The target was a bacterial ferredoxin: MTHVVTDNCIKCKYTDCVEVCPVDCFHEGPNFLAIDPAECIDCTLCVEVCPAHAIFEEDELPPDQGHFLAINADLASRWPVLDHILDAPPDADDWNGIANKLEYLDRGEAEHAAPADAKPHDITMKQS

The starting binder was a nanobody, numbered here sequentially along its chain: EVQLVESGGGLVQAGGSLRLSCVASGISVSNRHLAWYRQPPGNERDWVATIKRSLLFYADSVKGRFTVSRDNAKNTLYLQMNSLEPEDTATYYCWDIDLKIWGQGTLVTVSS

Here is the predicted structure of the unmutated complex.
């Protein structure tokens, strides 16, 4: 069993979860974090600390977020480990709670600056 | 060559205490992310405790009974195990999280 970082982490990337991971299983992208399911020990410590509430135990993954299991595994295999907390992007709080951010997921390298053409108010629905 | 060598295991009665040591060579234990795992007989290796800079993490099954620490002068990671239970019987391993290096293990047997 593993944990999964889901849609709300996109463009938020708070990294509080990284600090509490006892095995450093989070891998860093430009605007998202991915859990390596092979490294995760299922301790659940990251769930409560995520300000975006974006992390779920695999068995409790919302049905509309199921595709993130494969996304986490793929991106974690390509992205470097992040083992320390970082400052969140300046606009993270504006993106927190905005639904359907998959199109904004930057699948590149962490030093890759993603130009932000869309604003949070341009997205159709906030998650509650 | 980087090596981690565990010691301090043995036979102990339930309710007893042991202190395990993991002596590192080839690296300094200072500021590293280091962990203890254990493998009960016939079972998979389970996470026990982690020291990450100044942060300490414990599995629920050992919280309040086990303490992880390090002594930089002796280049050694410790696991103090108190109030031991038969379910704590396992081979204990230290683990460098970044380098992904295991020690050889030290056997702890807890009898009733």

Nothing was tested at the bench; all structures and effects on binding were predicted by a model.

Round 1 combined F57M, I97T and D98S in the binder. Phe57 in CDR2 had rested against the target's Val20, Pro22 and Leu45. In CDR3, Ile97 had touched the target's Val23 and Asp24, while Asp98 had no lasting contact. Together, the substitutions were expected to lower affinity, so the starting design remained the template. Thr97 and Ser98 hydrogen-bonded to the target's Asp24 and Asp83, respectively, but Met57 reached only Pro22. The lost hydrophobic coverage may have outweighed the new bonds.

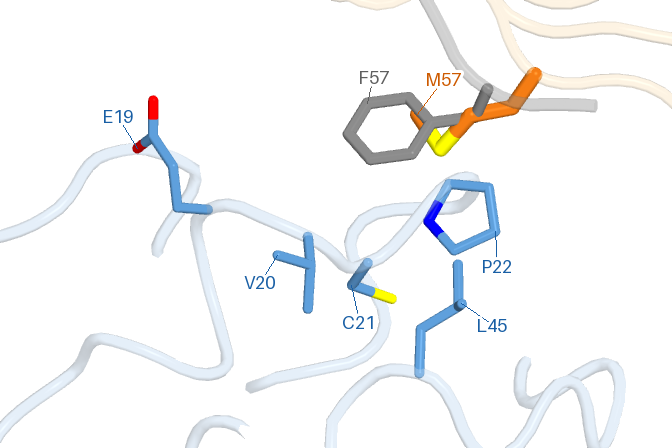
F57M near the target's Val20, Pro22 and Leu45, with the old side chain gray, the new one orange and target residues blue. Only one of the repeated predictions is pictured each time, with dashes for its possible hydrogen bonds; the text goes by what most predictions agree on, which may be fewer bonds.

Round 2 applied I97T alone, where isoleucine had lain against the target's Val23 and Asp24. For predicted binding, it was harmful. Thr97 touched only Asp24 and formed no hydrogen bond, so it probably gave up nonpolar contact without compensation.

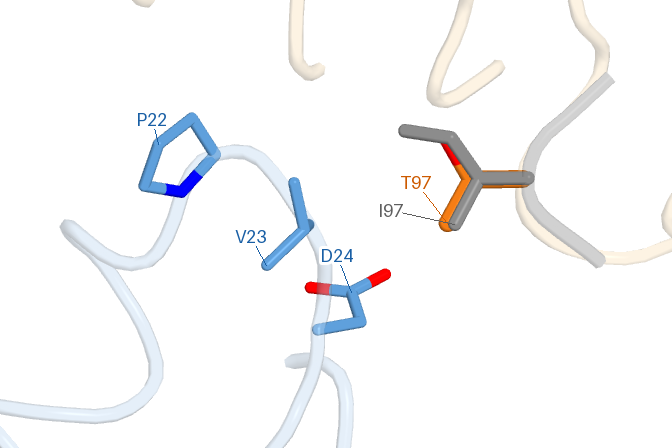
I97T beside the target's Pro22, Val23 and Asp24.

Round 3 made T50L, L55N and F57Y in CDR2. Thr50 had touched the target's Pro22 and hydrogen-bonded to its backbone, Leu55 had leaned on Glu19, and Phe57 had covered Val20, Pro22 and Leu45. The computed verdict was strongly destabilizing for binding. The model could not place the binder reliably, and no single substitution could be blamed.

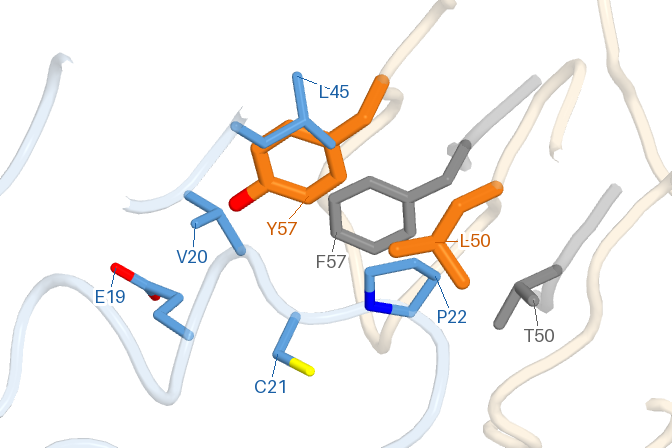
F57Y and T50L near the target's Val20, Pro22 and Leu45.

Round 4 used T50M, replacing the threonine bonded to the backbone of the target's Pro22. It was expected to lower affinity sharply. No dependable complex emerged, plausibly because methionine lacks the hydroxyl needed for that bond.

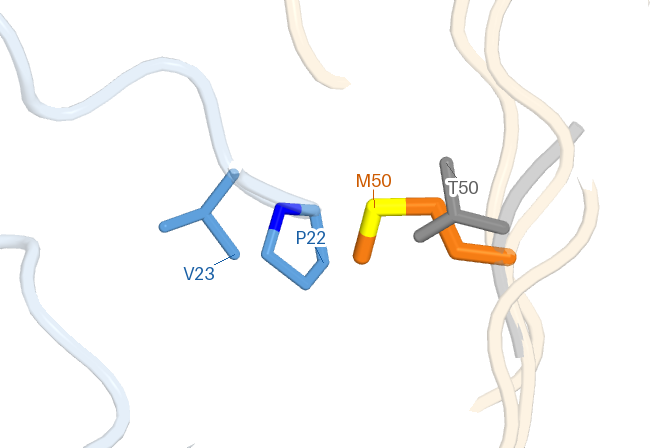
T50M beside the target's Pro22 and Val23.

Round 5 joined T50V, K52Q and F57M. Thr50 and Phe57 had both contacted the target's Pro22. Lys52, also in CDR2, had formed a salt bridge with the target's Asp24 and hydrogen bonds to the backbone of Val18, Glu19 and Cys21. For modelled binding, the set was very harmful. The binder's position became uncertain, and the loss of a hydroxyl, a charge or an aromatic ring could each have contributed.

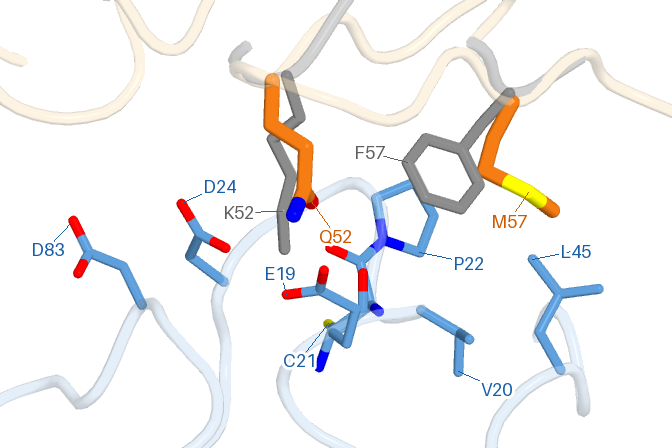
K52Q and F57M laid onto the earlier pose, near the target's Glu19, Pro22, Asp24 and Leu45.

Round 6 introduced H33K in CDR1, where histidine had hydrogen-bonded to the target's Asp24 and touched Asp83. The prediction was a large destabilization of binding, with no trustworthy arrangement of the partners. A positive charge might seem suited to these aspartates, but a flexible lysine presumably could not reproduce the compact ring's geometry.

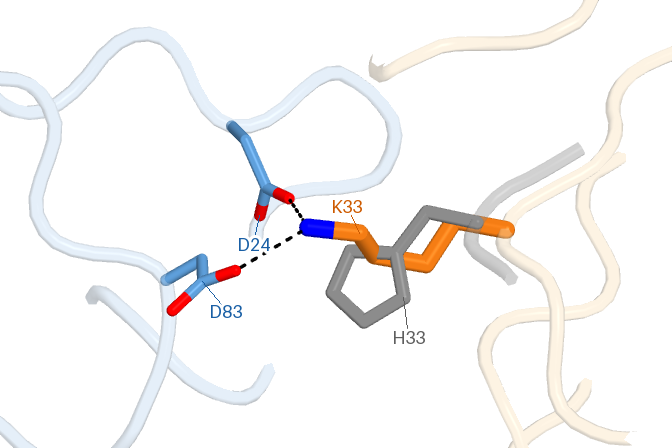
H33K beside the target's Asp24 and Asp83.

Round 7 took F57Y by itself, altering the ring that covered the target's Val20, Pro22 and Leu45. Affinity was expected to fall steeply. The model found no convincing fit, perhaps because the added hydroxyl was poorly accommodated on this nonpolar patch.

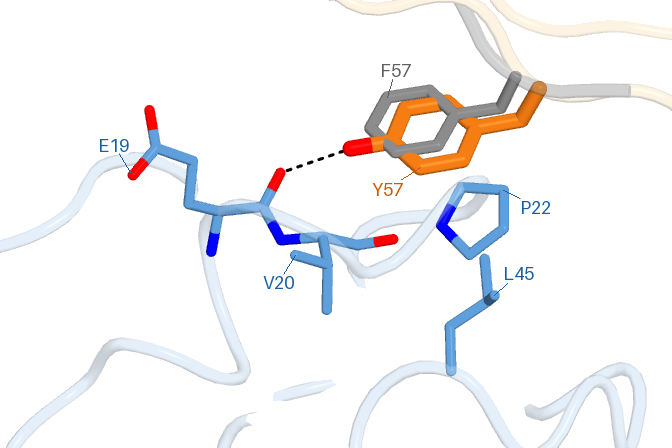
F57Y near the target's Val20, Pro22 and Leu45.

Round 8 made K100R in CDR3, where lysine had formed a salt bridge with the target's Glu39. For computed binding, the exchange was detrimental. Arg100 kept the bridge, so the contacts did not explain the decline.

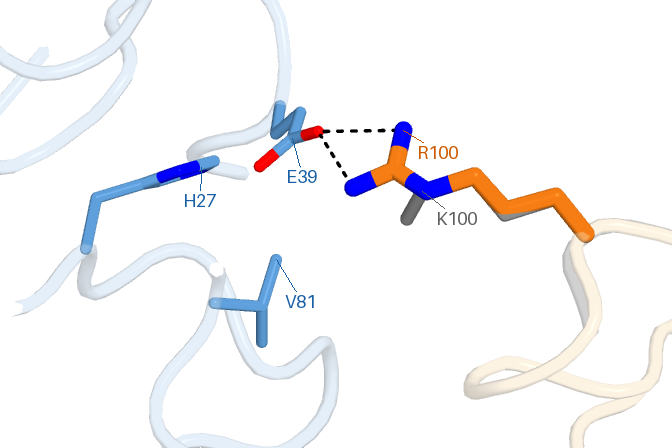
K100R near the target's His27, Glu39 and Val81, with the old binder laid onto the new pose.

Round 9 isolated T50V, at the residue bonded to the backbone of the target's Pro22. It was predicted to be severely destabilizing for binding, and no reliable complex formed. Valine has nearly threonine's shape, with a methyl replacing the hydroxyl, which pointed to the hydrogen bond as the important feature.

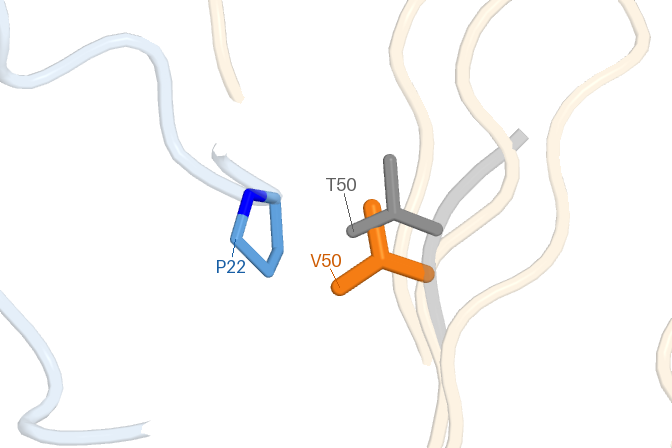
T50V beside the target's Pro22.

Round 10 grouped T50V, F57Y and I97R. Thr50 and Phe57 had met the target around Pro22, and Ile97 had met it at Val23 and Asp24. The combination was expected to reduce affinity greatly. The binder's placement was unresolved, and since T50V and F57Y had each done this alone, little could be learned about Arg97.

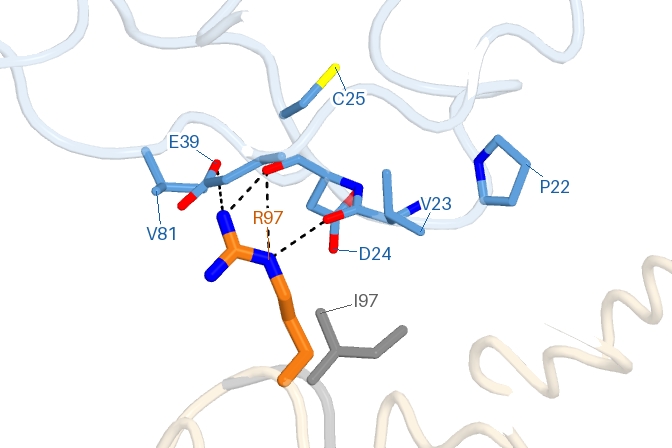
I97R near the target's Val23, Asp24 and Glu39.

Round 11 paired R53K with I97R. Arg53 in CDR2 had hydrogen-bonded to the backbone of the target's Asp83, and Ile97 had touched Val23 and Asp24. For predicted binding, the pair was highly damaging, leaving no credible pose. Lysine may have missed the backbone bond, or arginine may have crowded position 97; the effects were not separated.

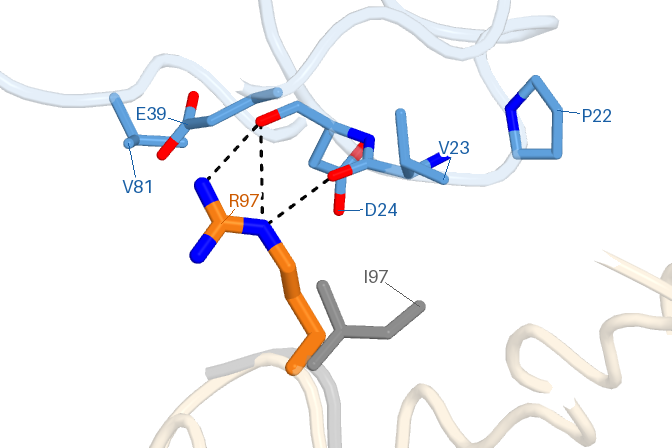
I97R near the target's Pro22, Val23 and Asp24.

Round 12 paired I97T with D98S. Ile97 had contacted the target's Val23 and Asp24, while Asp98 had no regular partner. The modelled verdict was roughly neutral for binding, and the template stayed unchanged. Thr97 kept both contacts and hydrogen-bonded to Asp24, Ser98 bonded to the target's Asp83, and the binder's Lys100 gained a bond to the Asp24 backbone and closer contact with Glu39. Serine may have offset the cost seen with I97T alone.

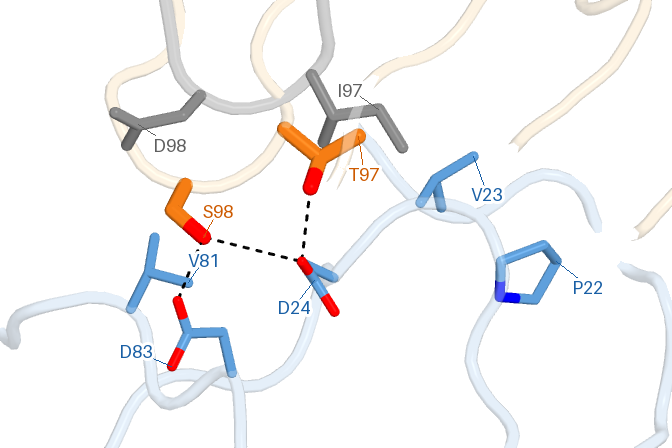
I97T and D98S near the target's Val23, Asp24 and Asp83.

Round 13 applied only D98S, replacing an aspartate that made no persistent contact with the target. It was expected to raise affinity and was carried into the template. Ser98 made no persistent contact either, so direct interactions did not account for the gain. Removing a negative charge near an acidic target surface may have eased repulsion.

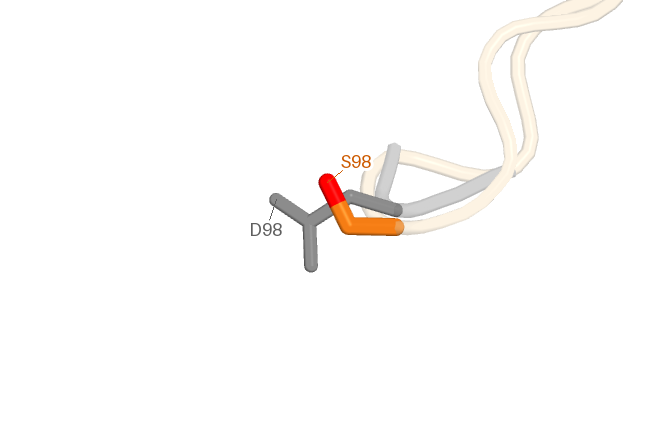
D98S, with no target residue close enough to be drawn.

Round 14 added F57M, W95V and I97T to that template. Phe57 had covered the target's Val20, Pro22 and Leu45, and Ile97 had touched Val23 and Asp24, while Trp95 in CDR3 had no stable target contact. For predicted binding, the set was beneficial, and all three substitutions were kept.

The binder shifted on the target. Met57 lay against Pro22 and Leu45, Thr97 added a hydrogen bond to Asp24, and Ser98 now bonded to Asp83 and, through its own backbone, to Asp24. The binder's Lys52 and Leu55 both lost hold of the target's Glu19. This variant differed from that of round 1 only by W95V, although Val95 itself stayed out of regular contact. Removing the bulky tryptophan may have let its neighbors settle against the target.

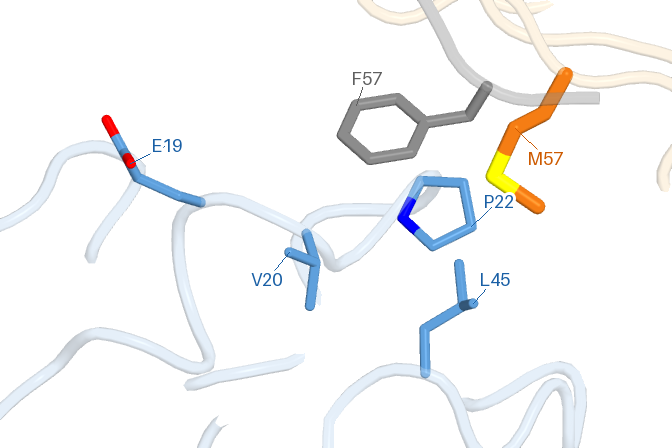
F57M near the target's Val20, Pro22 and Leu45.

Round 15 made K52N and S54Y in CDR2. Lys52 had still formed a salt bridge with the target's Asp24 and bonded to the backbone of Val18 and Cys21; Ser54 had no consistent partner. The computed verdict was stabilizing for binding, and both substitutions entered the template.

Asn52 only grazed the target's Cys21, but Tyr54 lay against Glu19 and His84 and hydrogen-bonded to the backbone of Ile85. The binder's Arg53 gained a salt bridge and a backbone hydrogen bond with the target's Asp83, and Leu55 reached Val20. These contacts apparently outweighed those of the lysine, though neither substitution was tried alone.

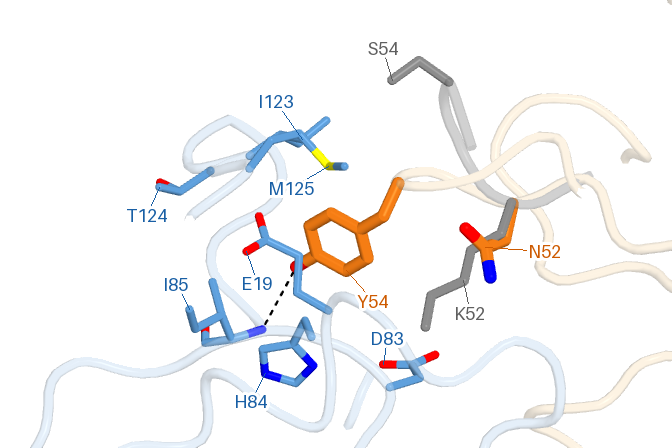
S54Y and K52N near the target's Glu19, Asp83, His84 and Ile85, with the old binder laid onto the new pose.

Round 16 combined H33Y and Y54V. His33 had hydrogen-bonded to the target's Asp24 and touched Asp83, while Tyr54 had engaged Glu19, His84 and Ile85. The pair was expected to lower affinity drastically, and the model could no longer settle on a complex. Tyrosine may have been too large at position 33, or valine too short and nonpolar at position 54.

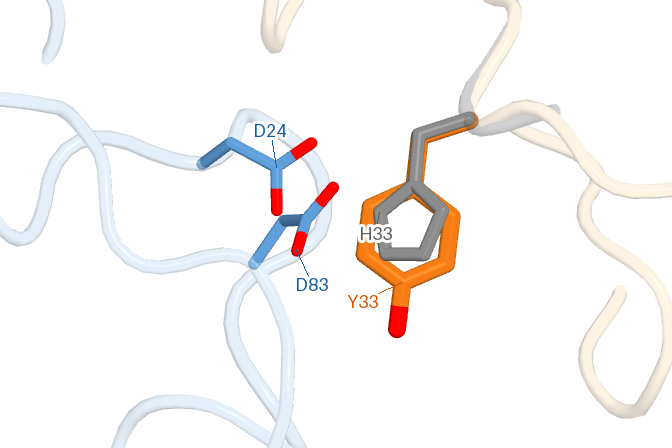
H33Y laid onto the earlier pose, beside the target's Asp24 and Asp83.

Round 17 introduced T50I, where threonine still bonded to the backbone of the target's Pro22. For modelled binding, it was very harmful. Ile50 touched Pro22 without the bond, the binder's framework residue Trp47 lost the target's Pro22 and Val23, and Ser98 lost its backbone bond to Asp24. Thr50's hydroxyl seemed to help seat the wider interface.

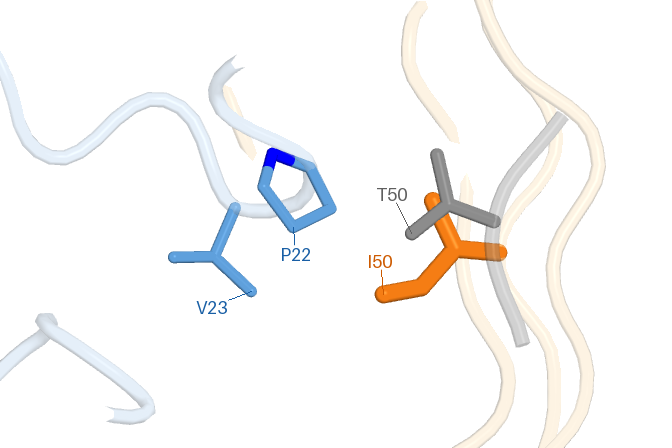
T50I beside the target's Pro22 and Val23.

The best design came from round 15 and carried K52N, S54Y, F57M, W95V, I97T and D98S. It had a confidently modelled interface and was predicted to bind far better than the start: EVQLVESGGGLVQAGGSLRLSCVASGISVSNRHLAWYRQPPGNERDWVATINRYLLMYADSVKGRFTVSRDNAKNTLYLQMNSLEPEDTATYYCVDTSLKIWGQGTLVTVSS

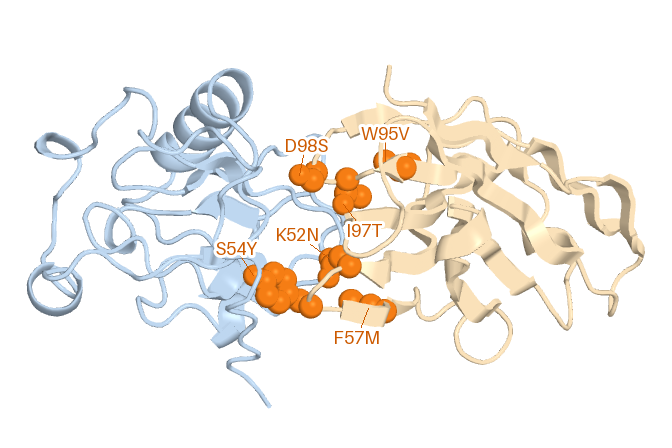
The final complex, with the target pale blue, the binder pale orange and side chains that differ from the start as orange spheres.

The predictions favored a binder that surrounded the target's Pro22 with nonpolar side chains and hydrogen-bonded to its backbone. The binder's Thr50 supplied that bond, while Trp47, Leu55 and Met57 covered the proline and the target's nearby Val20, Val23, Ile41 and Leu45. The target's acidic Asp24 and Asp83 were best met by hydrogen-bond donors at His33, Thr97 and Ser98 and a positive charge at Arg53. Lys100 paired with the target's Glu39, and the aromatic Tyr54 extended the interface to His84 and Ile85.

The predictions disfavored nonpolar replacements for Thr50, lysine at binder position 33, tyrosine at 57, aspartate at 98 and arginine at 100. Met57 and Thr97 were favored only alongside Ser98 and the smaller Val95, so they are best treated as a set.